Student: The target is a DUF86 domain-containing protein from the DPANN group: MRFYEVRMVKKDLPYIKHILDSIEKIQRVMKGVSYEQFNDNEDLRELVIRRIEVIGEATKNISDYLKNIYLNVEWKKIAGTRDVLIHAYFNVDNDTIWEIVRDNLPTLKKQILVIKRDLEK

The starting design is a 70-residue minibinder: SSEDEDAEAIRELRRKIEEVVAKDEFSDEDMRKIVRYASEISQLMARVRNEELRRELKRLQRKILRALMR

Co-folded model of the target and the binder:
């Protein structure tokens, strides 16, 4: 990896860590939580939504250079989800948030772990 | 009437949303449209009182978010 490229990707590492930390926080607070408990707990939903927004904001700050290396990550959709959630604020569909947590975040976590490991080499 | 104007605005918004989310991949322009349409849904939700129209707005919001999760 050339010096210029190493310097570019090192600036991405804090944002990569932010994404991972936010996913892990969501997974920690959702551990053992049923769909019914999720629907009945507004504070939990608000926390989860805010962490998803942090993931999207961090994604916006990641360099295009890194994004072009890891084309398997849906960078535009992740950032777009944050933008949509900001506008939806108090009217976010609970089923959609549940699906993001259960179906999308585990895949993103695996992808982020690969990137983090590669950047730390 | 105001309600008729809202119904027309929602029908046009639905057409635009369905057109953009039908794509397999979203360009930067497509993403800007998606975010703009989500904002329009929120603006309408803030003032529309008709329950049937509100249900349609919620359905369109879900459609946008599910398209982003694909």
């Amino acid at each position: 990896m050339r010096f210029y490229e190493v310097r570019m990707v090192k600036k991405d590492l804090p944002y990569i860590k932010h994404i991972l930390d936010s996913i892990e926080k969501i997974q920690r607070v959702m551990k053992g939580v049923s769909y019914e408990q999720f629907n009945d707990n507004e504070d939990l939903r608000e926390l989860v939504i805010r962490r998803i927004e942090v993931i999207g904001e961090a994604t916006k700050n990641i360099s295009d250079y890194l994004k072009n290396i890891y084309l398997n990550v849906e960078w535009k959709k992740i950032a777009g989800t944050r933008d949509v959630l900001i506008h939806a604020y108090f009217n976010v569909d609970n089923d959609t948030i549940w699906e993001i947590v259960r179906d999308n975040l585990p895949t993103l976590k695996k992808q982020i772990l690969v990137i983090k490991r590669d950047l730390e080499k | 009437s105001s309600e008729d104007e809202d119904a027309e605005a929602i029908r046009e918004l639905r057409r635009k949303i369905e057109e953009v989310v039908a794509k397999d991949e979203f360009s930067d322009e497509d993403m800007r449209k998606i975010v703009r349409y989500a904002s329009e849904i929120s603006q309408l939700m803030a003032r529309v009182r008709n329950e049937e129209l509100r249900r349609e707005l919620k359905r369109l919001q879900r459609k946008i978010l599910r398209a982003l999760m694909r």

How does it sit?

Tutor: All structures and binding outcomes here are computed rather than measured. The binder's second helix lies along target Lys76, Asp83, Val84 and His87. Its third helix covers a largely nonpolar patch including target Val84, Ala88, Thr96 and Ile100. Binder Asp28, Arg62 and Arg66 form salt bridges with target Lys76, Asp93 and Glu99, respectively.

Student: Call the best design so far the parent. What does Q61V do?

Tutor: It is predicted to boost binding, and this variant becomes the parent. On the third helix, Gln61 touches target Ala88 and hydrogen-bonds to the backbone of Asn91 and Asp93. Valine trades those bonds for packing against Ala88, Asn91 and Val92, suggesting that a compact nonpolar group suits this spot.

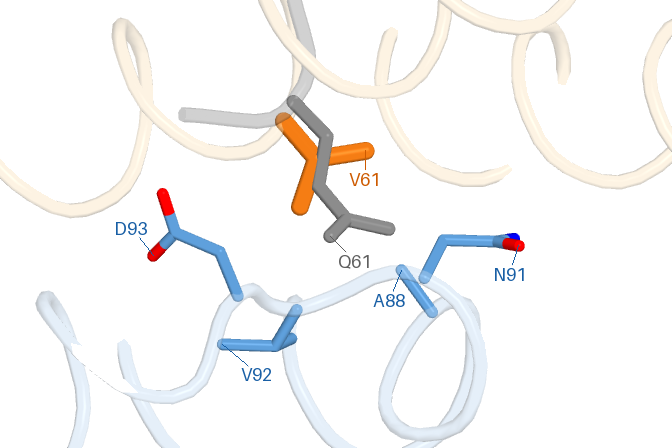
Q61V is shown with the old side chain gray, the new one orange, and target Ala88, Asn91, Val92 and Asp93 blue. The close-ups each come from a single predicted structure, whose polar contacts are dashed; the description keeps to bonds found in a majority of the models.

Student: And A67L+L68K?

Tutor: The pair is expected to hurt badly. In the parent's third helix, Leu68 rests against target Lys77, which Ala67 only grazes. The variant cannot be placed reliably on the target. Repulsion between the lysines is plausible, but neither change is tested alone.

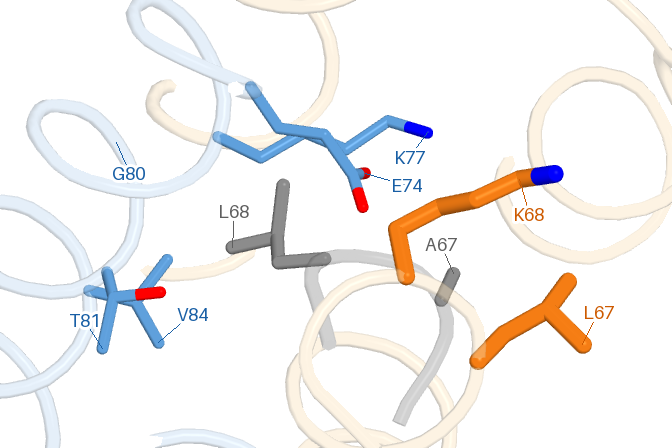
A67L+L68K appears with target Lys77, Thr81 and Val84.

Student: What about S39G?

Tutor: Predicted binding is about the same, so the parent stays. Ser39, on the second helix, leans on target His87. Glycine nearly loses that contact, which apparently contributes little.

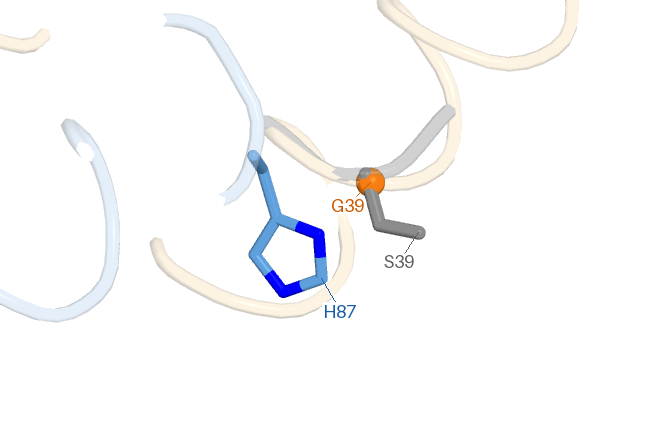
S39G is drawn beside target His87.

Student: How does L65I fare?

Tutor: It is predicted to diminish binding. Both side chains reach target Val84, Val92 and Thr96 from the third helix, so the contacts don't explain the loss. Isoleucine branches closer to the backbone and may fit less comfortably.

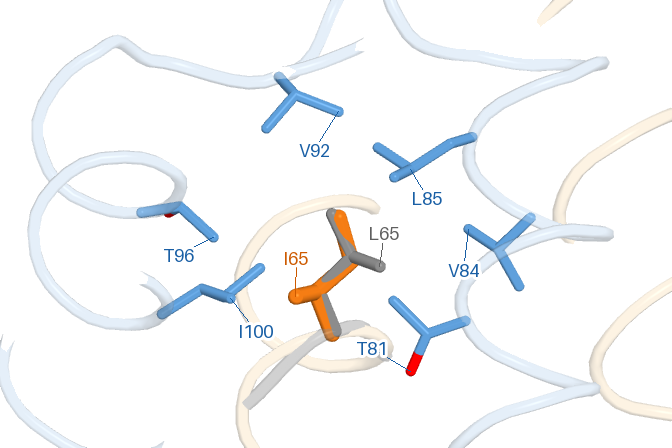
L65I is shown among target Val84, Val92 and Thr96.

Student: What happens with F26A+K58W?

Tutor: This variant is expected to hurt greatly. The binder's loop residue Phe26 lies against target Lys77, while Lys58 on the third helix just brushes target Asn91. No dependable bound arrangement emerges afterward. Losing one aromatic ring, accommodating another, or both could be responsible.

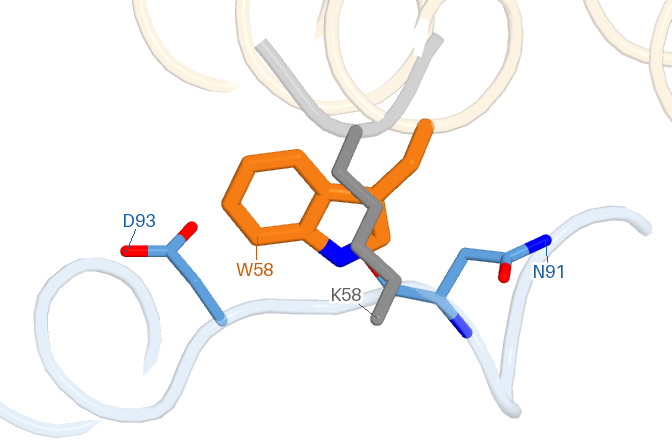
K58W appears near target Asn91 and Asp93.

Student: And S39A+M45W?

Tutor: Together they are expected to help, and both enter the parent. These second-helix positions keep their target partners, His87 for residue 39 and Asn91 for residue 45. Alanine may steady the helix, or tryptophan may cover more surface, but the contacts don't settle the credit.

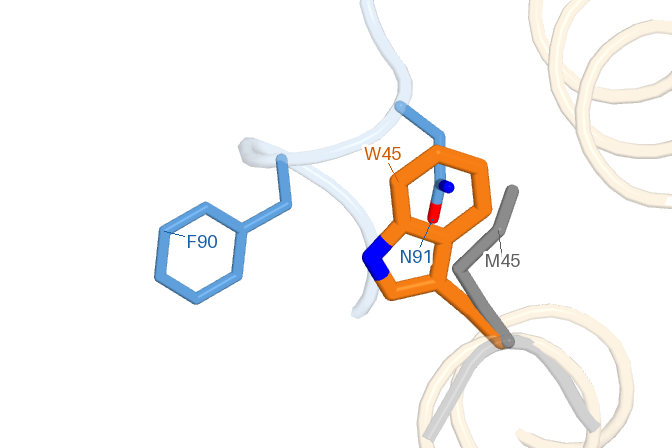
M45W is drawn with target Phe90 and Asn91.

Student: What does L65I do in this parent?

Tutor: It is predicted to diminish binding sharply. Residue 65 still meets target Val84, Val92 and Thr96, and binder Leu68 even gains target Thr81. Side-chain shape, or isoleucine's weaker preference for helices, may matter more than which neighbours it touches.

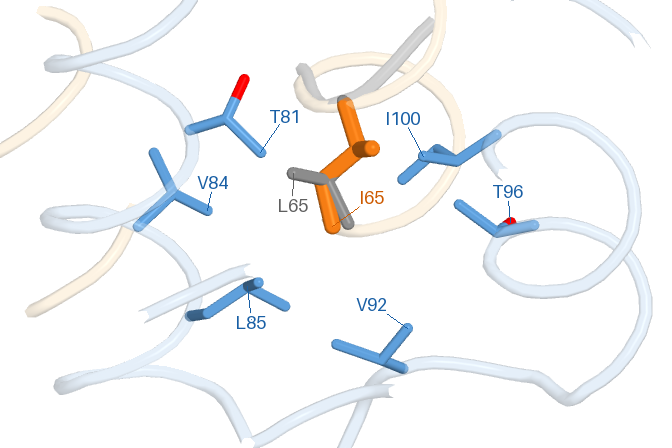
L65I appears with target Thr81, Val84, Val92 and Thr96.

Student: How about V61S?

Tutor: That is expected to hurt. Serine hydrogen-bonds to target Asn91 but gives up valine's packing against Ala88, Asn91 and Val92. Although binder Ser42 gains packing against target His87, the result again suggests that position 61 prefers nonpolar contact.

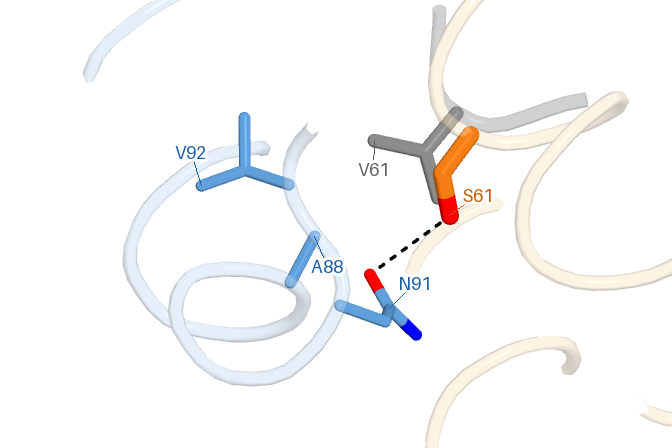
V61S is shown beside target Ala88, Asn91 and Val92.

Student: And D28P+R66Y?

Tutor: They are predicted to diminish binding severely. Asp28, early in the second helix, loses its salt bridge to target Lys76, and binder Met31 loses that lysine too. On the third helix, Tyr66 touches target Thr96 and hydrogen-bonds to Glu99, replacing arginine's salt bridge. Either lost charge pair could matter, as could proline's rigid backbone.

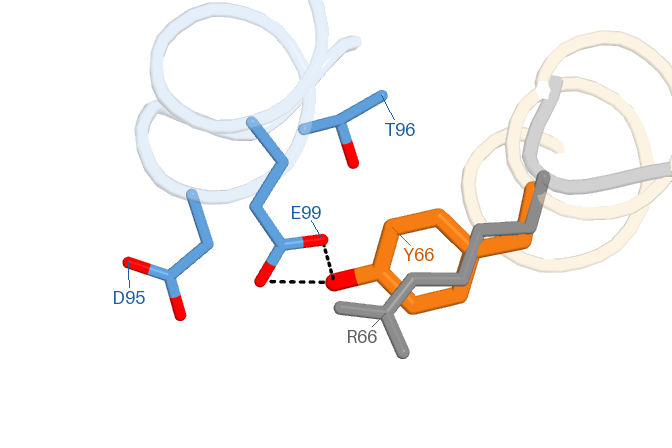
R66Y is drawn with target Asp95, Thr96 and Glu99.

Student: What comes of S42G+W45Q?

Tutor: Little difference is expected, and the parent is kept. Glycine drops Ser42's hydrogen bond to the backbone of target His87, while Gln45 takes over tryptophan's contact with target Asn91. Unless the effects cancel, neither that bond nor the large ring seems essential.

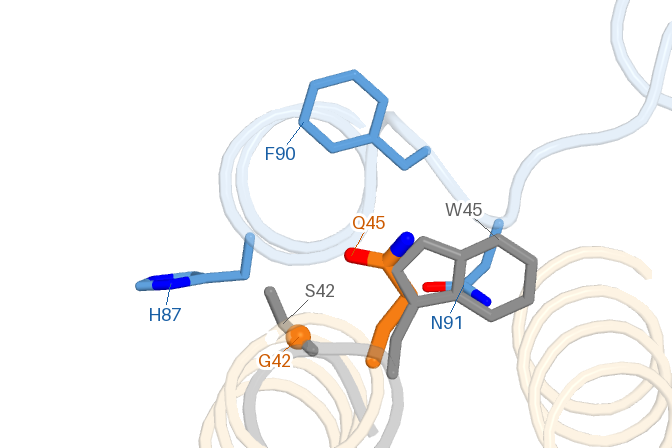
S42G+W45Q appears alongside target His87, Phe90 and Asn91.

Student: What about A39E?

Tutor: It leaves predicted binding essentially level, so alanine stays. Glutamate keeps the contact with target His87 and adds a hydrogen bond, perhaps only repaying the cost of shedding water. Position 39 looks tolerant.

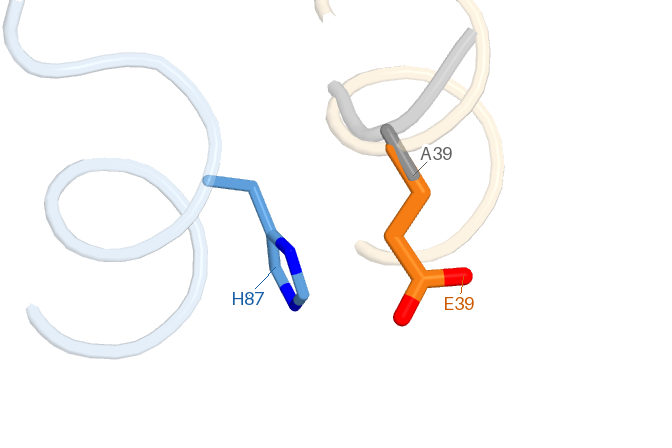
A39E is shown next to target His87.

Student: And I34Y+W45T?

Tutor: This combination is expected to hurt. Second-helix residue 34 only skims target Val84, before and after. Thr45 keeps contact with target Asn91 and adds a hydrogen bond to it. Binder Ile41 also reaches Asn91, but binder Met31 loses target Lys76. The bulky tyrosine might shift the helix, though its effect is not isolated.

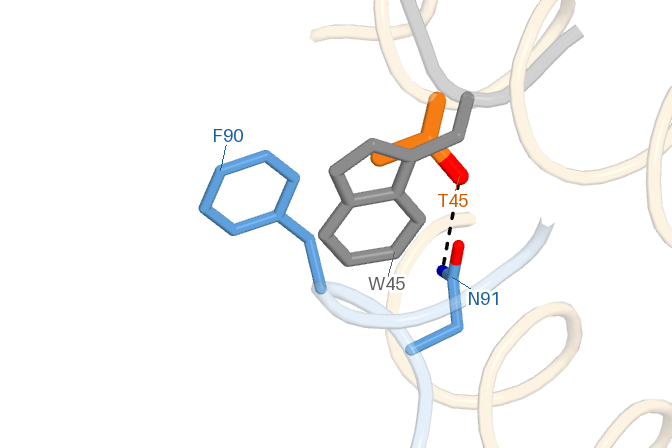
W45T is drawn near target Phe90 and Asn91.

Student: What does L65A do?

Tutor: It is predicted to diminish binding greatly. Alanine retains target Thr96 but no longer reaches Val84 or Val92, probably leaving a gap in the nonpolar centre of the interface.

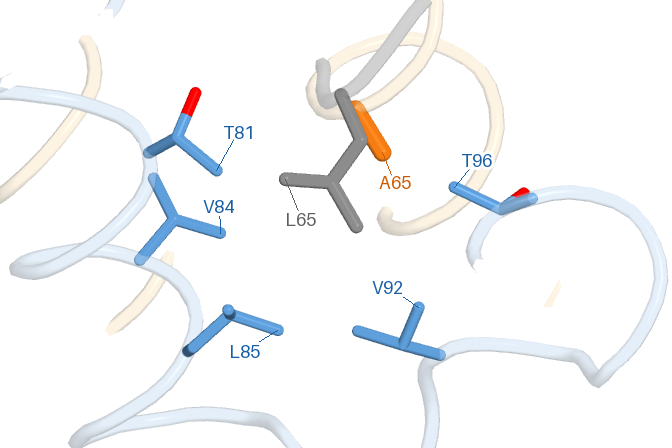
L65A appears among target Val84, Val92 and Thr96.

Student: How about R62K?

Tutor: The prediction is roughly neutral, and arginine remains. In the parent's third helix, Arg62 pairs with target Asp93 and Asp95. Lysine keeps only the Asp95 bridge, so a positive charge near this acidic patch may suffice.

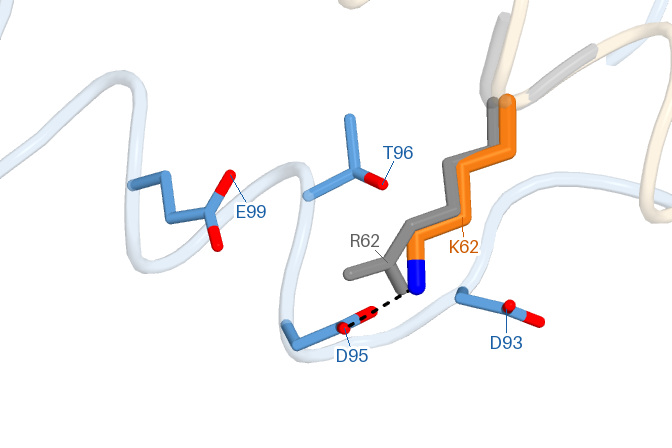
R62K is shown with target Asp93 and Asp95.

Student: And A38M?

Tutor: It is expected to hurt a great deal. Ala38, on the second helix, sits against target Val84. Methionine also reaches His87 and Ala88, and binder Trp45 gains target Phe90. However, binder Ala39, Val61 and Ile64 lose target His87, Val92 and Val84, respectively. The longer side chain seems to wedge the surfaces apart.

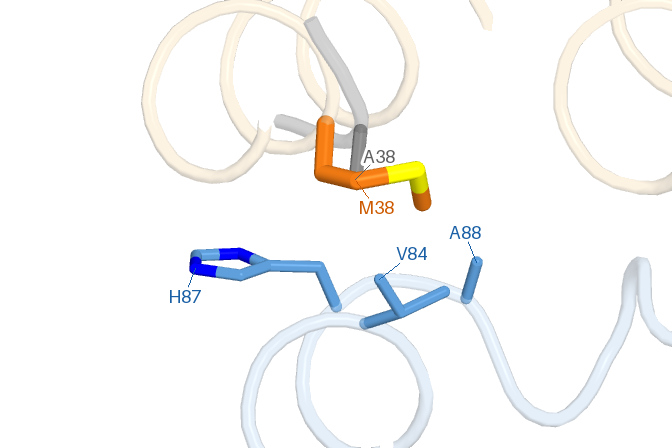
A38M is drawn with target Val84, His87 and Ala88.

Student: What happens with D28E?

Tutor: The change is predicted to diminish binding. Both acids form a salt bridge with target Lys76, so the contacts offer no explanation. Glutamate's extra flexibility may make the pairing costlier to hold.

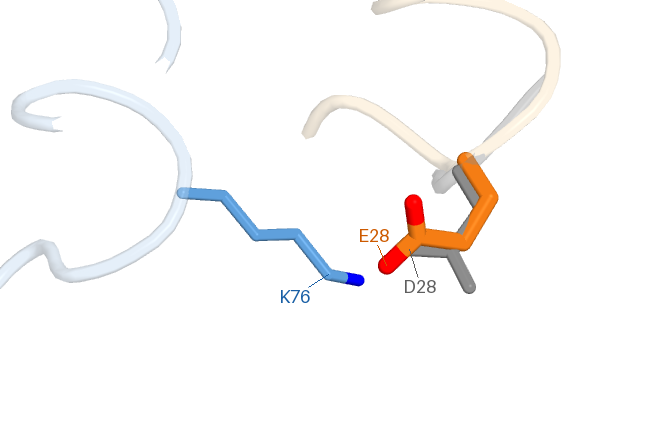
D28E appears beside target Lys76.

Student: And W45S?

Tutor: It is predicted to boost binding and joins the parent. Serine replaces tryptophan's packing against target Asn91 with a hydrogen bond, and binder Ile41 now meets Asn91 too. A small polar group may let the helix settle closer. Threonine makes similar contacts in a variant that fares worse, but that one also carries I34Y.

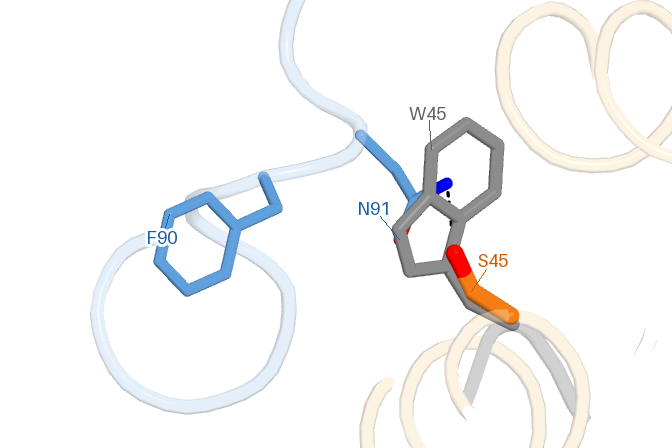
W45S is shown with target Phe90 and Asn91.

Student: Which design comes out best overall?

Tutor: The one carrying S39A+M45S+Q61V, which together are predicted to boost binding greatly over the start. Its interface is modelled with confidence, and its sequence is: SSEDEDAEAIRELRRKIEEVVAKDEFSDEDMRKIVRYAAEISQLSARVRNEELRRELKRLVRKILRALMR

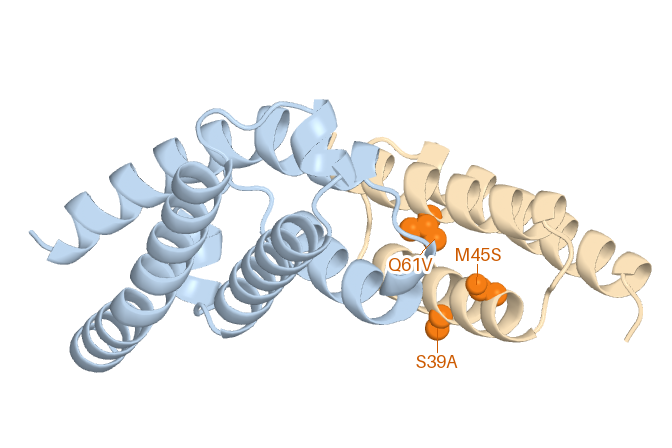
The final complex has the target pale blue and the binder pale orange, with the S39A+M45S+Q61V side chains as orange spheres.

Student: So what does this target want from a binder?

Tutor: The predictions favor a closely fitted nonpolar centre: leucine at binder position 65 against target Val84, Val92 and Thr96, valine at 61 against target Ala88 and Val92, and a small alanine at 38 over target Val84. Around it, they favor serine at 45 bonding to target Asn91, aspartate at 28 facing target Lys76, and either arginine or lysine at 62 near the target's aspartates. Position 39 is forgiving.

They argue against bulk at 38, polar groups at 61, a shorter or differently branched side chain at 65, and a longer acid at 28. Binder Phe26, Arg66 and Leu68 also look worth keeping, though that evidence comes only from paired changes.